# Mutating an antibody Fv against an inorganic pyrophosphatase

The surface covered by this antibody Fv lay on an inorganic pyrophosphatase from the Terrabacteria group. It took in the end of a helix, the loop and strand that follow, and several neighboring loops, so that hydrophobic side chains sat among acidic residues and asparagines.

Target sequence: MNKRYWNFLNKLINEHPIVIDRPAGSHHPDFDDLVYPLDYGYLEGTYSMDGGGIDIWMGKSNQNTISGVLCIIDLKKSDSEIKIVFSCNDEEIKNLKEFHNSFSQAAIWIENPNL

Starting Fv: VH: EVQLQQSGAELVKPGASVKLSCTASGFDITDYSMHWVKQRPEQGLEWIGRIIPEHGETKYDPKFQGKATITADTSSNTAYLQLSSLTSEDTAVYYCARGRTMDYWGQGTTLTVSS VL: DIVLTQSQKFMSTSVGDRVSVTCKASQNIYIFVAWYQQKPGQSPKALIYSASTRHSGVPDRFTGSGSGTDFTLTISNVQSEDLAEYFCQQAFASLSTFGGGTKLEIK

The predicted pose of the binder on its target:
């Protein structure tokens, strides 16, 4: 049903290098108590609303699948973003939901319907 | 049917420049990155760089910075590789390939640099 | 720079055998490895991308596996036409790199 959107996300991942700039275990630059539960970075050569690349979370399931996206509102930045969630199992997805529903952020989860 | 048709063999003298072409059919090069790869006799494959024809953005392996110039003409659906200040080290077969997954390759262009 | 090492430069096998070609990355590249087959006198042909996803038209006897730094291309039920050189490539970083290649000989 929503195959076009997910097909386009797959094309972005296939065509753009990934730069990991927040390894798992590193601390959030603005909230020292917030620790990145997975490797986090962006798709090089893509653009989001703030001019940076489209962000991506890298799971550990070793599947070539987009698990879904997180749609985030950040009140500190007064912005909204979509973050790709790649190759994540259910526990990892739960941890990412918690990560993005703390401090200044709130997020909704949209599961890839092709799973 | 996806095809990449490369220009014919070149015999050139040291110090000259050459421009190799790679014409795509069966797809629009603005939908993919276009890559160039060098293969010397009895040696492996060396990634030269790529262009994103939609935006004209290029990236090069540092070994080829200043040696190679990758361009594209979207109206003719063609990517180009220009090599300058040719030496015997540039004698090789040069391939173009589609996308970061390099799912389709051209037939190769043999470049011979000889006195 | 991400270095890919194919420790076996040459391998010899027989028709019907199972053979494995290995590729080791100098750093974590997750699953972003591709495999190519180059037969004598031909251009490379794509086999596998994203560690284990076969390109269309590639026979089932070619399988890819691995993640992180260690990757394997396995050829089951080897055929005489599998005589080729096999290369791994990392498609993770913007500076792409290839392994040194593994030549498969059929005895």
């Amino acid at each position: 049903m929503n195959k076009r959107y997910w097909n386009f996300l797959n094309k972005l991942i296939n065509e753009h290098p990934i730069v990991i700039d927040r390894p798992a275990g590193s601390h959030h630059p603005d909230f020292d108590d917030l620790v990145y539960p997975l490797d986090y970075g962006y798709l090089e050569g893509t653009y989001s609303m703030d001019g940076g690349g489209i962000d991506i979370w890298m799971g550990k399931s070793n599947q070539n699948t987009i698990s879904g996206v997180l749609c985030i509102i950040d009140l500190k930045k007064s912005d909204s973003e979509i973050k790709i969630v790649f190759s994540c199992n259910d526990e990892e997805i739960k941890n990412l939901k918690e990560f993005h529903n703390s401090f200044s952020q709130a997020a909704i989860w949209i599961e890839n319907p092709n799973l | 049917e996806v095809q990449l048709q490369q220009s014919g063999a070149e015999l050139v003298k040291p110090g000259a420049s050459v421009k190799l072409s790679c014409t795509a059919s069966g797809f629009d090069i603005t939908d993919y990155s276009m890559h160039w790869v060098k293969q010397r006799p009895e040696q492996g494959l060396e990634w030269i760089g790529r262009i994103i024809p939609e935006h004209g953005e290029t990236k090069y392996d540092p070994k080829f910075q200043g040696k190679a110039t990758i361009t594209a003409d979207t109206s003719s659906n063609t990517a180009y590789l220009q090599l300058s200040s040719l030496t015997s080290e540039d004698t090789a077969v040069y391939y173009c390939a589609r996308g970061r997954t390099m799912d389709y390759w051209g037939q190769g262009t043999t470049l011979t640099v000889s006195s | 720079d991400i270095v890919l090492t194919q420790s076996q430069k040459f391998m010899s096998t027989s028709v019907g055998d199972r053979v494995s070609v290995t590729c080791k990355a100098s750093q974590n590249i997750y699953i972003f490895v591709a495999w190519y087959q180059q037969k004598p006198g031909q251009s490379p042909k794509a086999l596998i991308y994203s560690a284990s996803t076969r390109h269309s038209g590639v026979p089932d006897r070619f399988t890819g596996s691995g993640s992180g730094t260690d990757f394997t291309l396995t050829i089951s039920n080897v055929q005489s036409e599998d005589l080729a050189e096999y290369f791994c490539q990392q498609a993770f970083a913007s500076l792409s790199t290839f392994g040194g290649g593994t030549k498969l000989e059929i005895k």

All structures and effects on binding described here were inferred by computation, and none was observed in an experiment. HC and LC mark the binder's heavy and light chains, which are numbered sequentially rather than by an antibody scheme. Each mutant was built on and compared with the reference, meaning the best design up to that point.

In the starting model, the heavy chain met the target's N14 to P17 stretch. LC CDR-L1 covered a hydrophobic patch formed by target I13, I18, I20, M58 and F86, while CDR-L2 faced target N64 and CDR-L3 lay along target P17, I18 and E44.

## HC S33K

HC S33K was predicted to bind far worse than the starting design. The CDR-H1 serine had hydrogen-bonded to target E15, with backbone atoms taking part, whereas the lysine mutant could not be placed reliably on the target. A positive charge beside a glutamate looks attractive, but lysine is much longer than serine and may not have fitted where a short hydroxyl did.

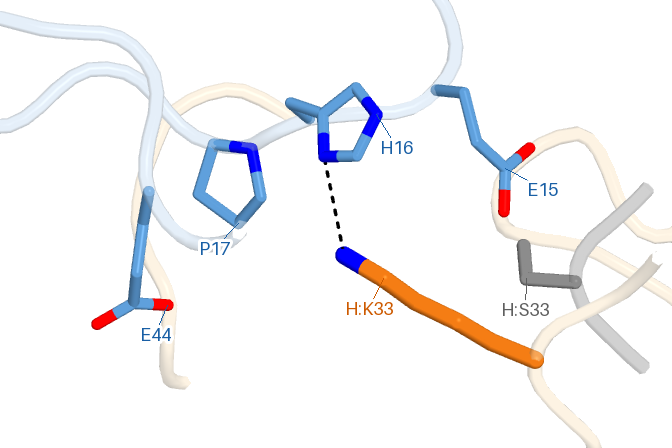
HC S33K is shown with target E15, H16, P17 and E44, the old side chain in gray, the new one in orange and the target residues in blue. Only one of the repeated predictions is pictured each time, with dashes for its possible hydrogen bonds; only those that persist from model to model count as bonds in the text.

## LC F32M

The modelled interface deteriorated severely with LC F32M. This CDR-L1 phenylalanine had rested against target I13, I18, M58 and F86, at the heart of the hydrophobic patch. With methionine, no dependable binding geometry emerged. Methionine is also hydrophobic, so the result suggested that the patch called for the broad, rigid face of a ring.

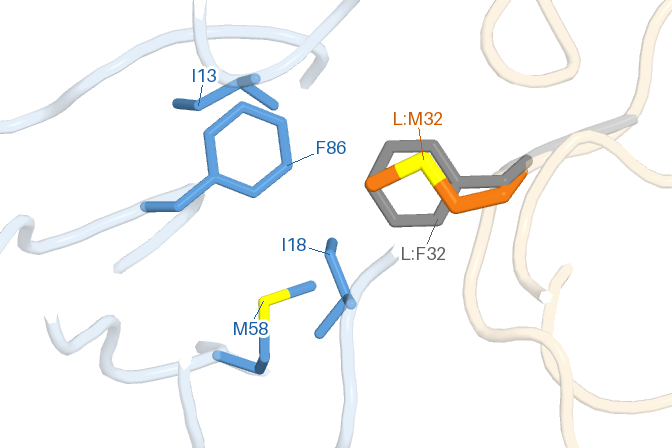
LC F32M is shown with target I13, I18, M58 and F86.

## LC S50D

The calculation strongly disfavored LC S50D. The serine in CDR-L2 had lain against target N64, and the aspartate left the arrangement of the complex uncertain. A carboxylate is costly to remove from water and cannot donate hydrogen bonds, either of which could have been a liability beside the target's neutral amides.

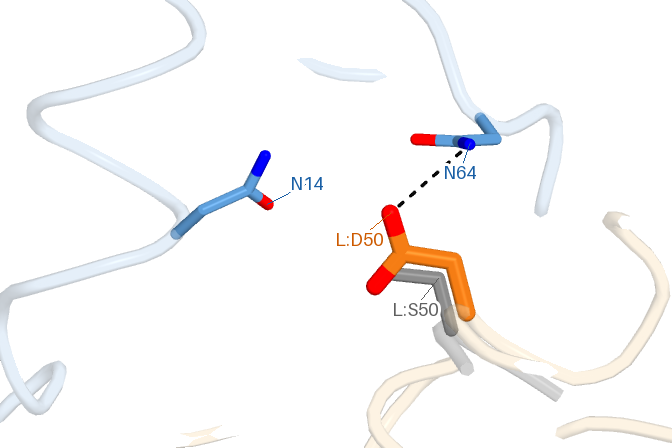
LC S50D is shown with target N14 and N64.

## LC I31L/F32I/S50K

LC I31L/F32I/S50K brought a large predicted loss. In the reference, LC I31 had contacted target N62, N64 and F86, LC F32 had covered the hydrophobic patch, and LC S50 had touched target N64. The mutant gave no trustworthy model in which to follow these contacts. Removal of the LC F32 ring was a plausible cause, given the methionine result, but the effects of the three mutations could not be separated.

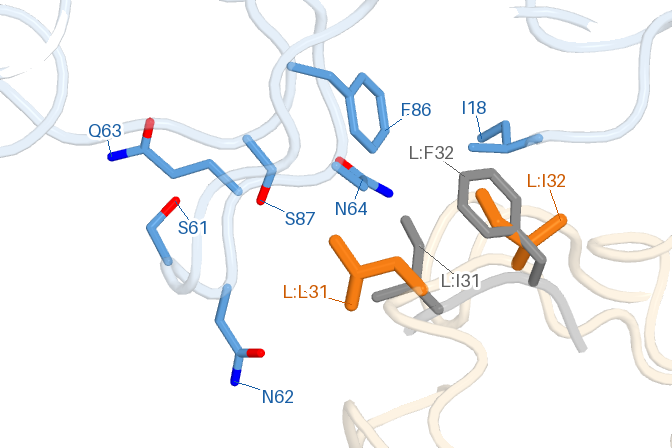
LC I31L and F32I are shown with target I18, S61, N62, Q63, N64, F86 and S87.

## LC S50N

With LC S50N, the modelled interface improved. Asparagine kept the serine's packing against target N64 and added hydrogen bonds to target N14 and N64, linking the helix to the loop. It is close to aspartate in size but is neutral and can donate hydrogen bonds, which probably explained why the two fared so differently. This mutant became the reference.

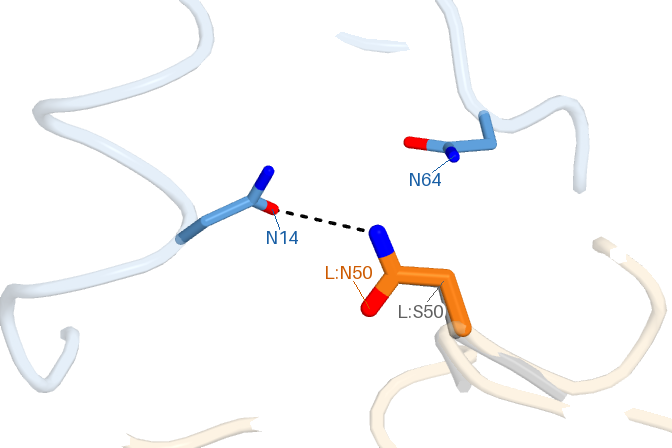
LC S50N is shown with target N14 and N64.

## LC Y30V

LC Y30V was predicted to destabilize the complex greatly. The CDR-L1 tyrosine had packed against target I20, D39 and M58 and hydrogen-bonded to D39. The valine mutant had no reliable placement. Valine lacks both the reach of the ring and its hydroxyl, so either the packing or the hydrogen bond, or both, may have been needed.

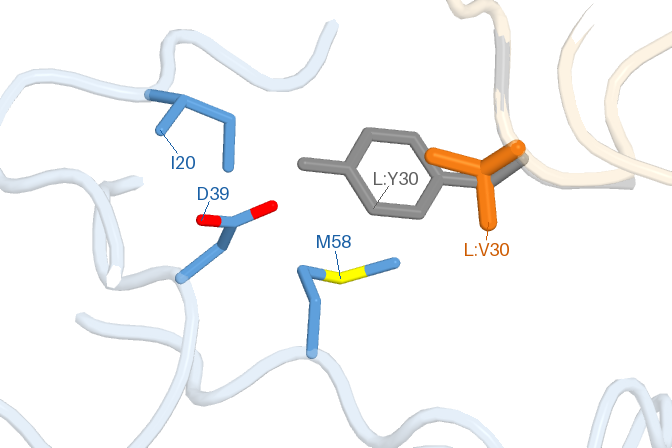
LC Y30V, overlaid on the earlier design's pose, is shown with target I20, D39 and M58.

## LC Y49S

Predicted binding was essentially unchanged by LC Y49S. This framework tyrosine had only grazed target N64, and serine made no consistent contact with the target. Unlike the aromatic residues of CDR-L1, this ring appeared to contribute little. The reference kept its tyrosine.

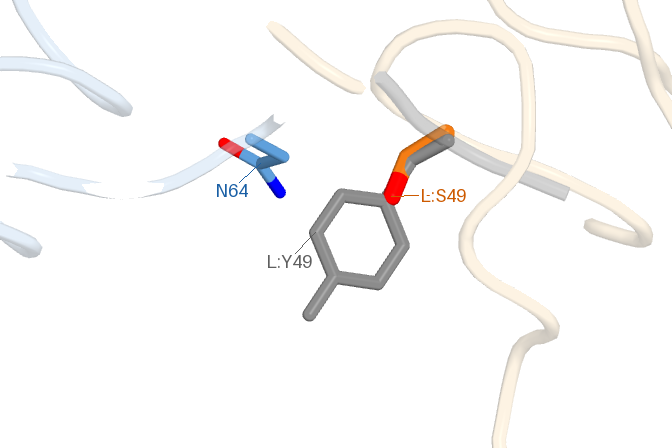
LC Y49S is shown with target N64.

## HC S33H with LC F92M/S94K

Together, HC S33H and LC F92M/S94K gave a predicted loss. HC H33 hydrogen-bonded to the backbone of target E15 and touched target H16, replacing the serine's bonding to E15. In CDR-L3, LC F92 had packed against target I18, whereas methionine showed a main-chain hydrogen bond to it, which needs no particular side chain. LC K94 lay against target E44 without the serine's hydrogen bond and formed no salt bridge, despite the opposite charges. Any of these changes could have contributed, and none was kept.

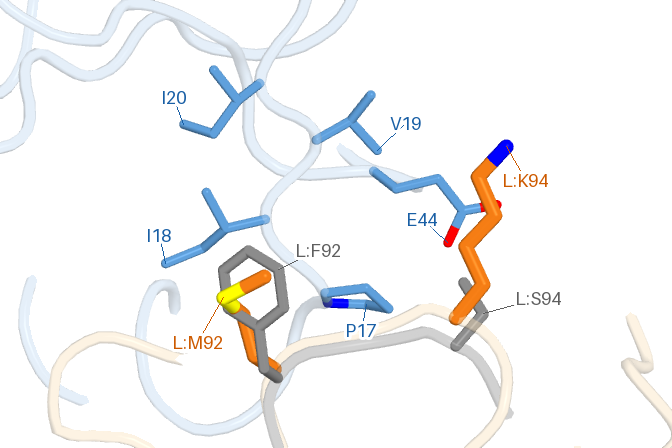
LC S94K and F92M are shown with target P17, I18, V19, I20 and E44.

## HC Y32H

The calculation was indifferent to HC Y32H. Tyrosine and histidine alike made only glancing contact with target E15 from this CDR-H1 position. Nearby, the backbone hydrogen bond between HC R100 and target E15 disappeared without an evident penalty. The mutation was not carried forward.

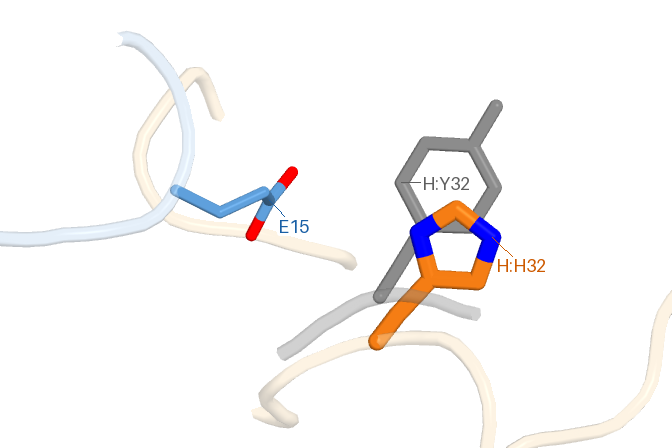
HC Y32H is shown with target E15.

## HC R100L

HC R100L was predicted to bind better. The CDR-H3 arginine had lain across target N14, E15, H16 and P17, with a backbone hydrogen bond to E15 but no salt bridge. Leucine retained the packing on target E15, H16 and P17 and gave up the rest, so new contacts did not account for the gain. Arginine may have served mainly as a packing surface, which leucine could supply with less flexibility and no charge to desolvate. The leucine mutant became the reference.

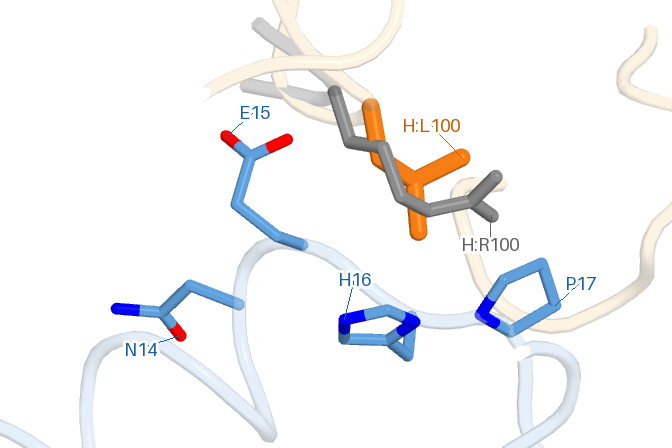
HC R100L is shown with target N14, E15, H16 and P17.

## HC H55R

HC H55R left the modelled interface about as favorable as before. The CDR-H2 histidine had just brushed target Y47, while the longer arginine reached the backbone of target G45 and hydrogen-bonded to it. Such a bond at the edge of an interface may do little more than replace one to water. The reference was unchanged.

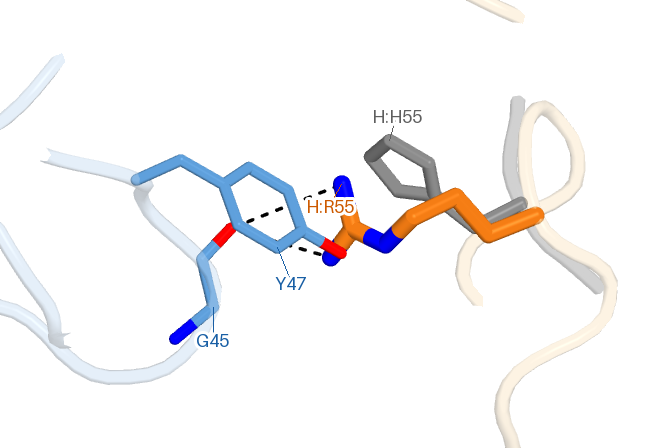
HC H55R is shown with target G45 and Y47.

## HC E54L/H55R with LC N50R

The combination of HC E54L/H55R and LC N50R was favored by the calculation. LC R50 preserved the asparagine's hydrogen bonds to target N14 and N64 and its packing on N64, and it extended to bond with target N10 and lie against target F86. HC R55 now packed against target Y47, while neither glutamate nor leucine at HC 54 contacted the target consistently. Elsewhere, HC T101 and LC Y49 gained contact with target N14, and LC Y30 lost contact with target I20.

The long, hydrogen-bond-donating arginine at LC 50 was the likeliest contributor, since HC H55R alone had been neutral. It was never tested separately, however, and removal of the HC E54 charge could also have mattered. All three mutations entered the reference.

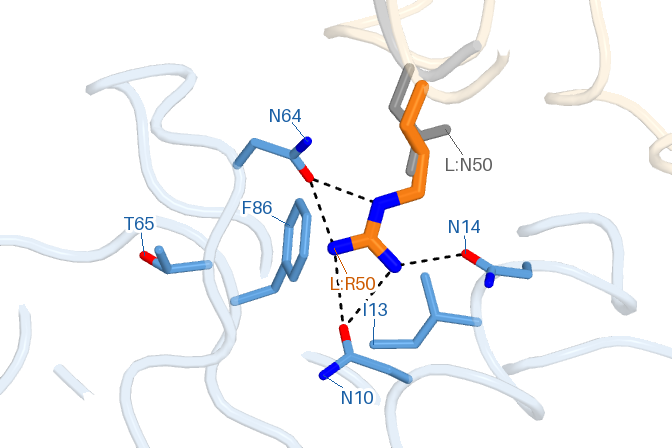
LC N50R is shown with target N10, I13, N14, N64, T65 and F86.

## HC T101V

Neither a predicted gain nor a loss followed from HC T101V. The CDR-H3 threonine had packed against target N14, and the similarly shaped valine only skimmed target N14 and E15. The hydroxyl therefore seemed dispensable in this background, although its removal offered no advantage. Threonine stayed.

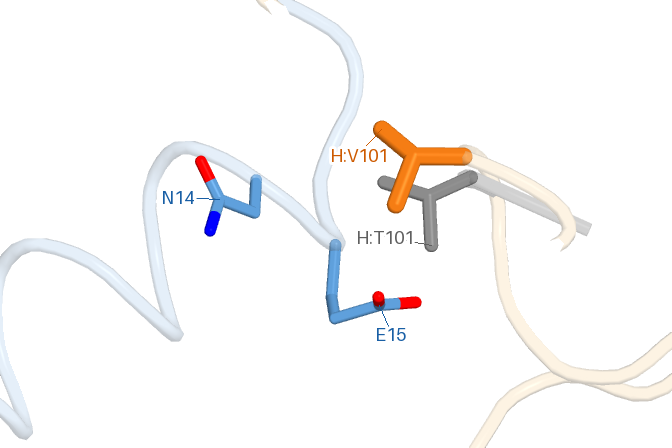
HC T101V is shown with target N14 and E15.

## LC I31F

LC I31F was predicted to stabilize the complex. Phenylalanine kept the isoleucine's contacts with target N62, N64 and F86 and added target Q63. Its larger, flat ring plausibly covered this loop more fully while remaining against the target's aromatic F86. Some neighboring packing was lost: LC Y30 with target D39, LC F32 with target M58, and LC R50 with target N64. The balance was still favorable, and the mutant became the reference.

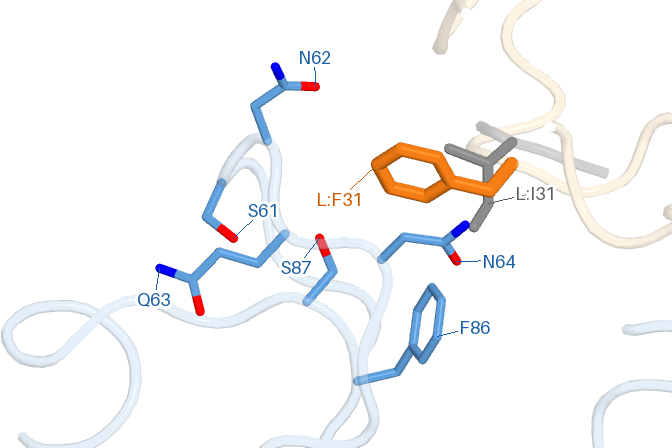
LC I31F is shown with target S61, N62, Q63, N64, F86 and S87.

## LC Y49N

LC Y49N made no appreciable difference to predicted binding. The tyrosine had by now come to rest against target N14, which asparagine only lightly touched. Elsewhere, HC R55 gained a hydrogen bond to the backbone of target G45, LC F32 packed against target M58, and LC R50 packed against target F86. These shifts gave no net benefit, and the mutation was left out.

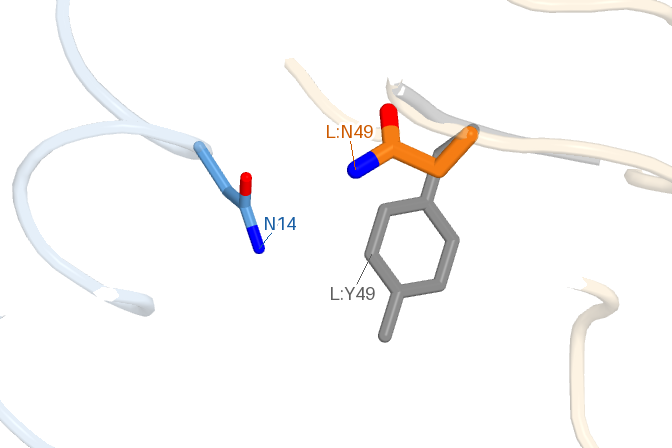
LC Y49N is shown with target N14.

## The final design

The best design carried HC E54L/H55R/R100L and LC I31F/S50R. It was predicted to bind far better than the starting Fv, and its interface was modelled with confidence.

Final Fv: VH: EVQLQQSGAELVKPGASVKLSCTASGFDITDYSMHWVKQRPEQGLEWIGRIIPLRGETKYDPKFQGKATITADTSSNTAYLQLSSLTSEDTAVYYCARGLTMDYWGQGTTLTVSS VL: DIVLTQSQKFMSTSVGDRVSVTCKASQNIYFFVAWYQQKPGQSPKALIYRASTRHSGVPDRFTGSGSGTDFTLTISNVQSEDLAEYFCQQAFASLSTFGGGTKLEIK

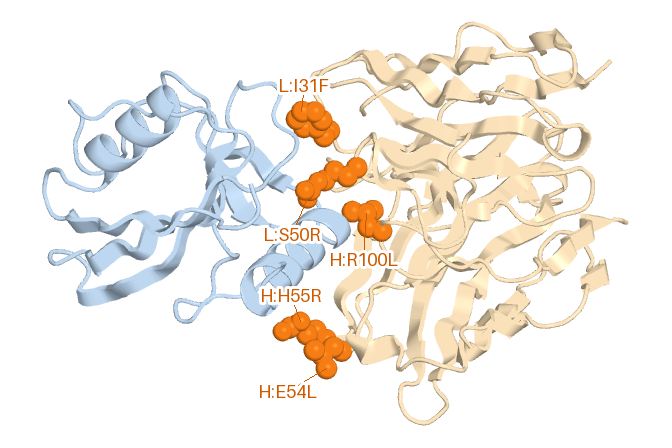
The whole final complex is shown with the target in pale blue, the binder in pale orange and the side chains that differ from the start as orange spheres.

## What this target wants from a binder

The predictions favored an aromatic CDR-L1. In the final model, LC Y30 hydrogen-bonded to target D39 and packed against M58, LC F31 covered the target's N62 to N64 loop and F86, and LC F32 met target I13, I18 and F86. At LC 50, they favored a hydrogen-bond donor able to bridge the target's asparagines: asparagine on its own evidence, and arginine as part of a combination. At HC 100, leucine was preferred to arginine for covering target E15 to P17.

Supporting contacts came from LC F92 on target I18, LC S67 on target N62, HC T101 on target N14 and E15, and HC R55 and E57 on target Y47. Target E44 formed a hydrogen bond with LC S94 and salt bridges with HC R50 and K59. Single substitutions at LC 49 and HC 32, 55 and 101 had little predicted effect.

The calculations argued against replacing the rings at LC 30 or 32 with non-aromatic side chains, placing aspartate at LC 50, or exchanging the small serine at HC 33 for lysine. On this surface, they favored side chains with the right shape and hydrogen-bonding reach, and a nearby opposite charge was not enough to justify a mutation.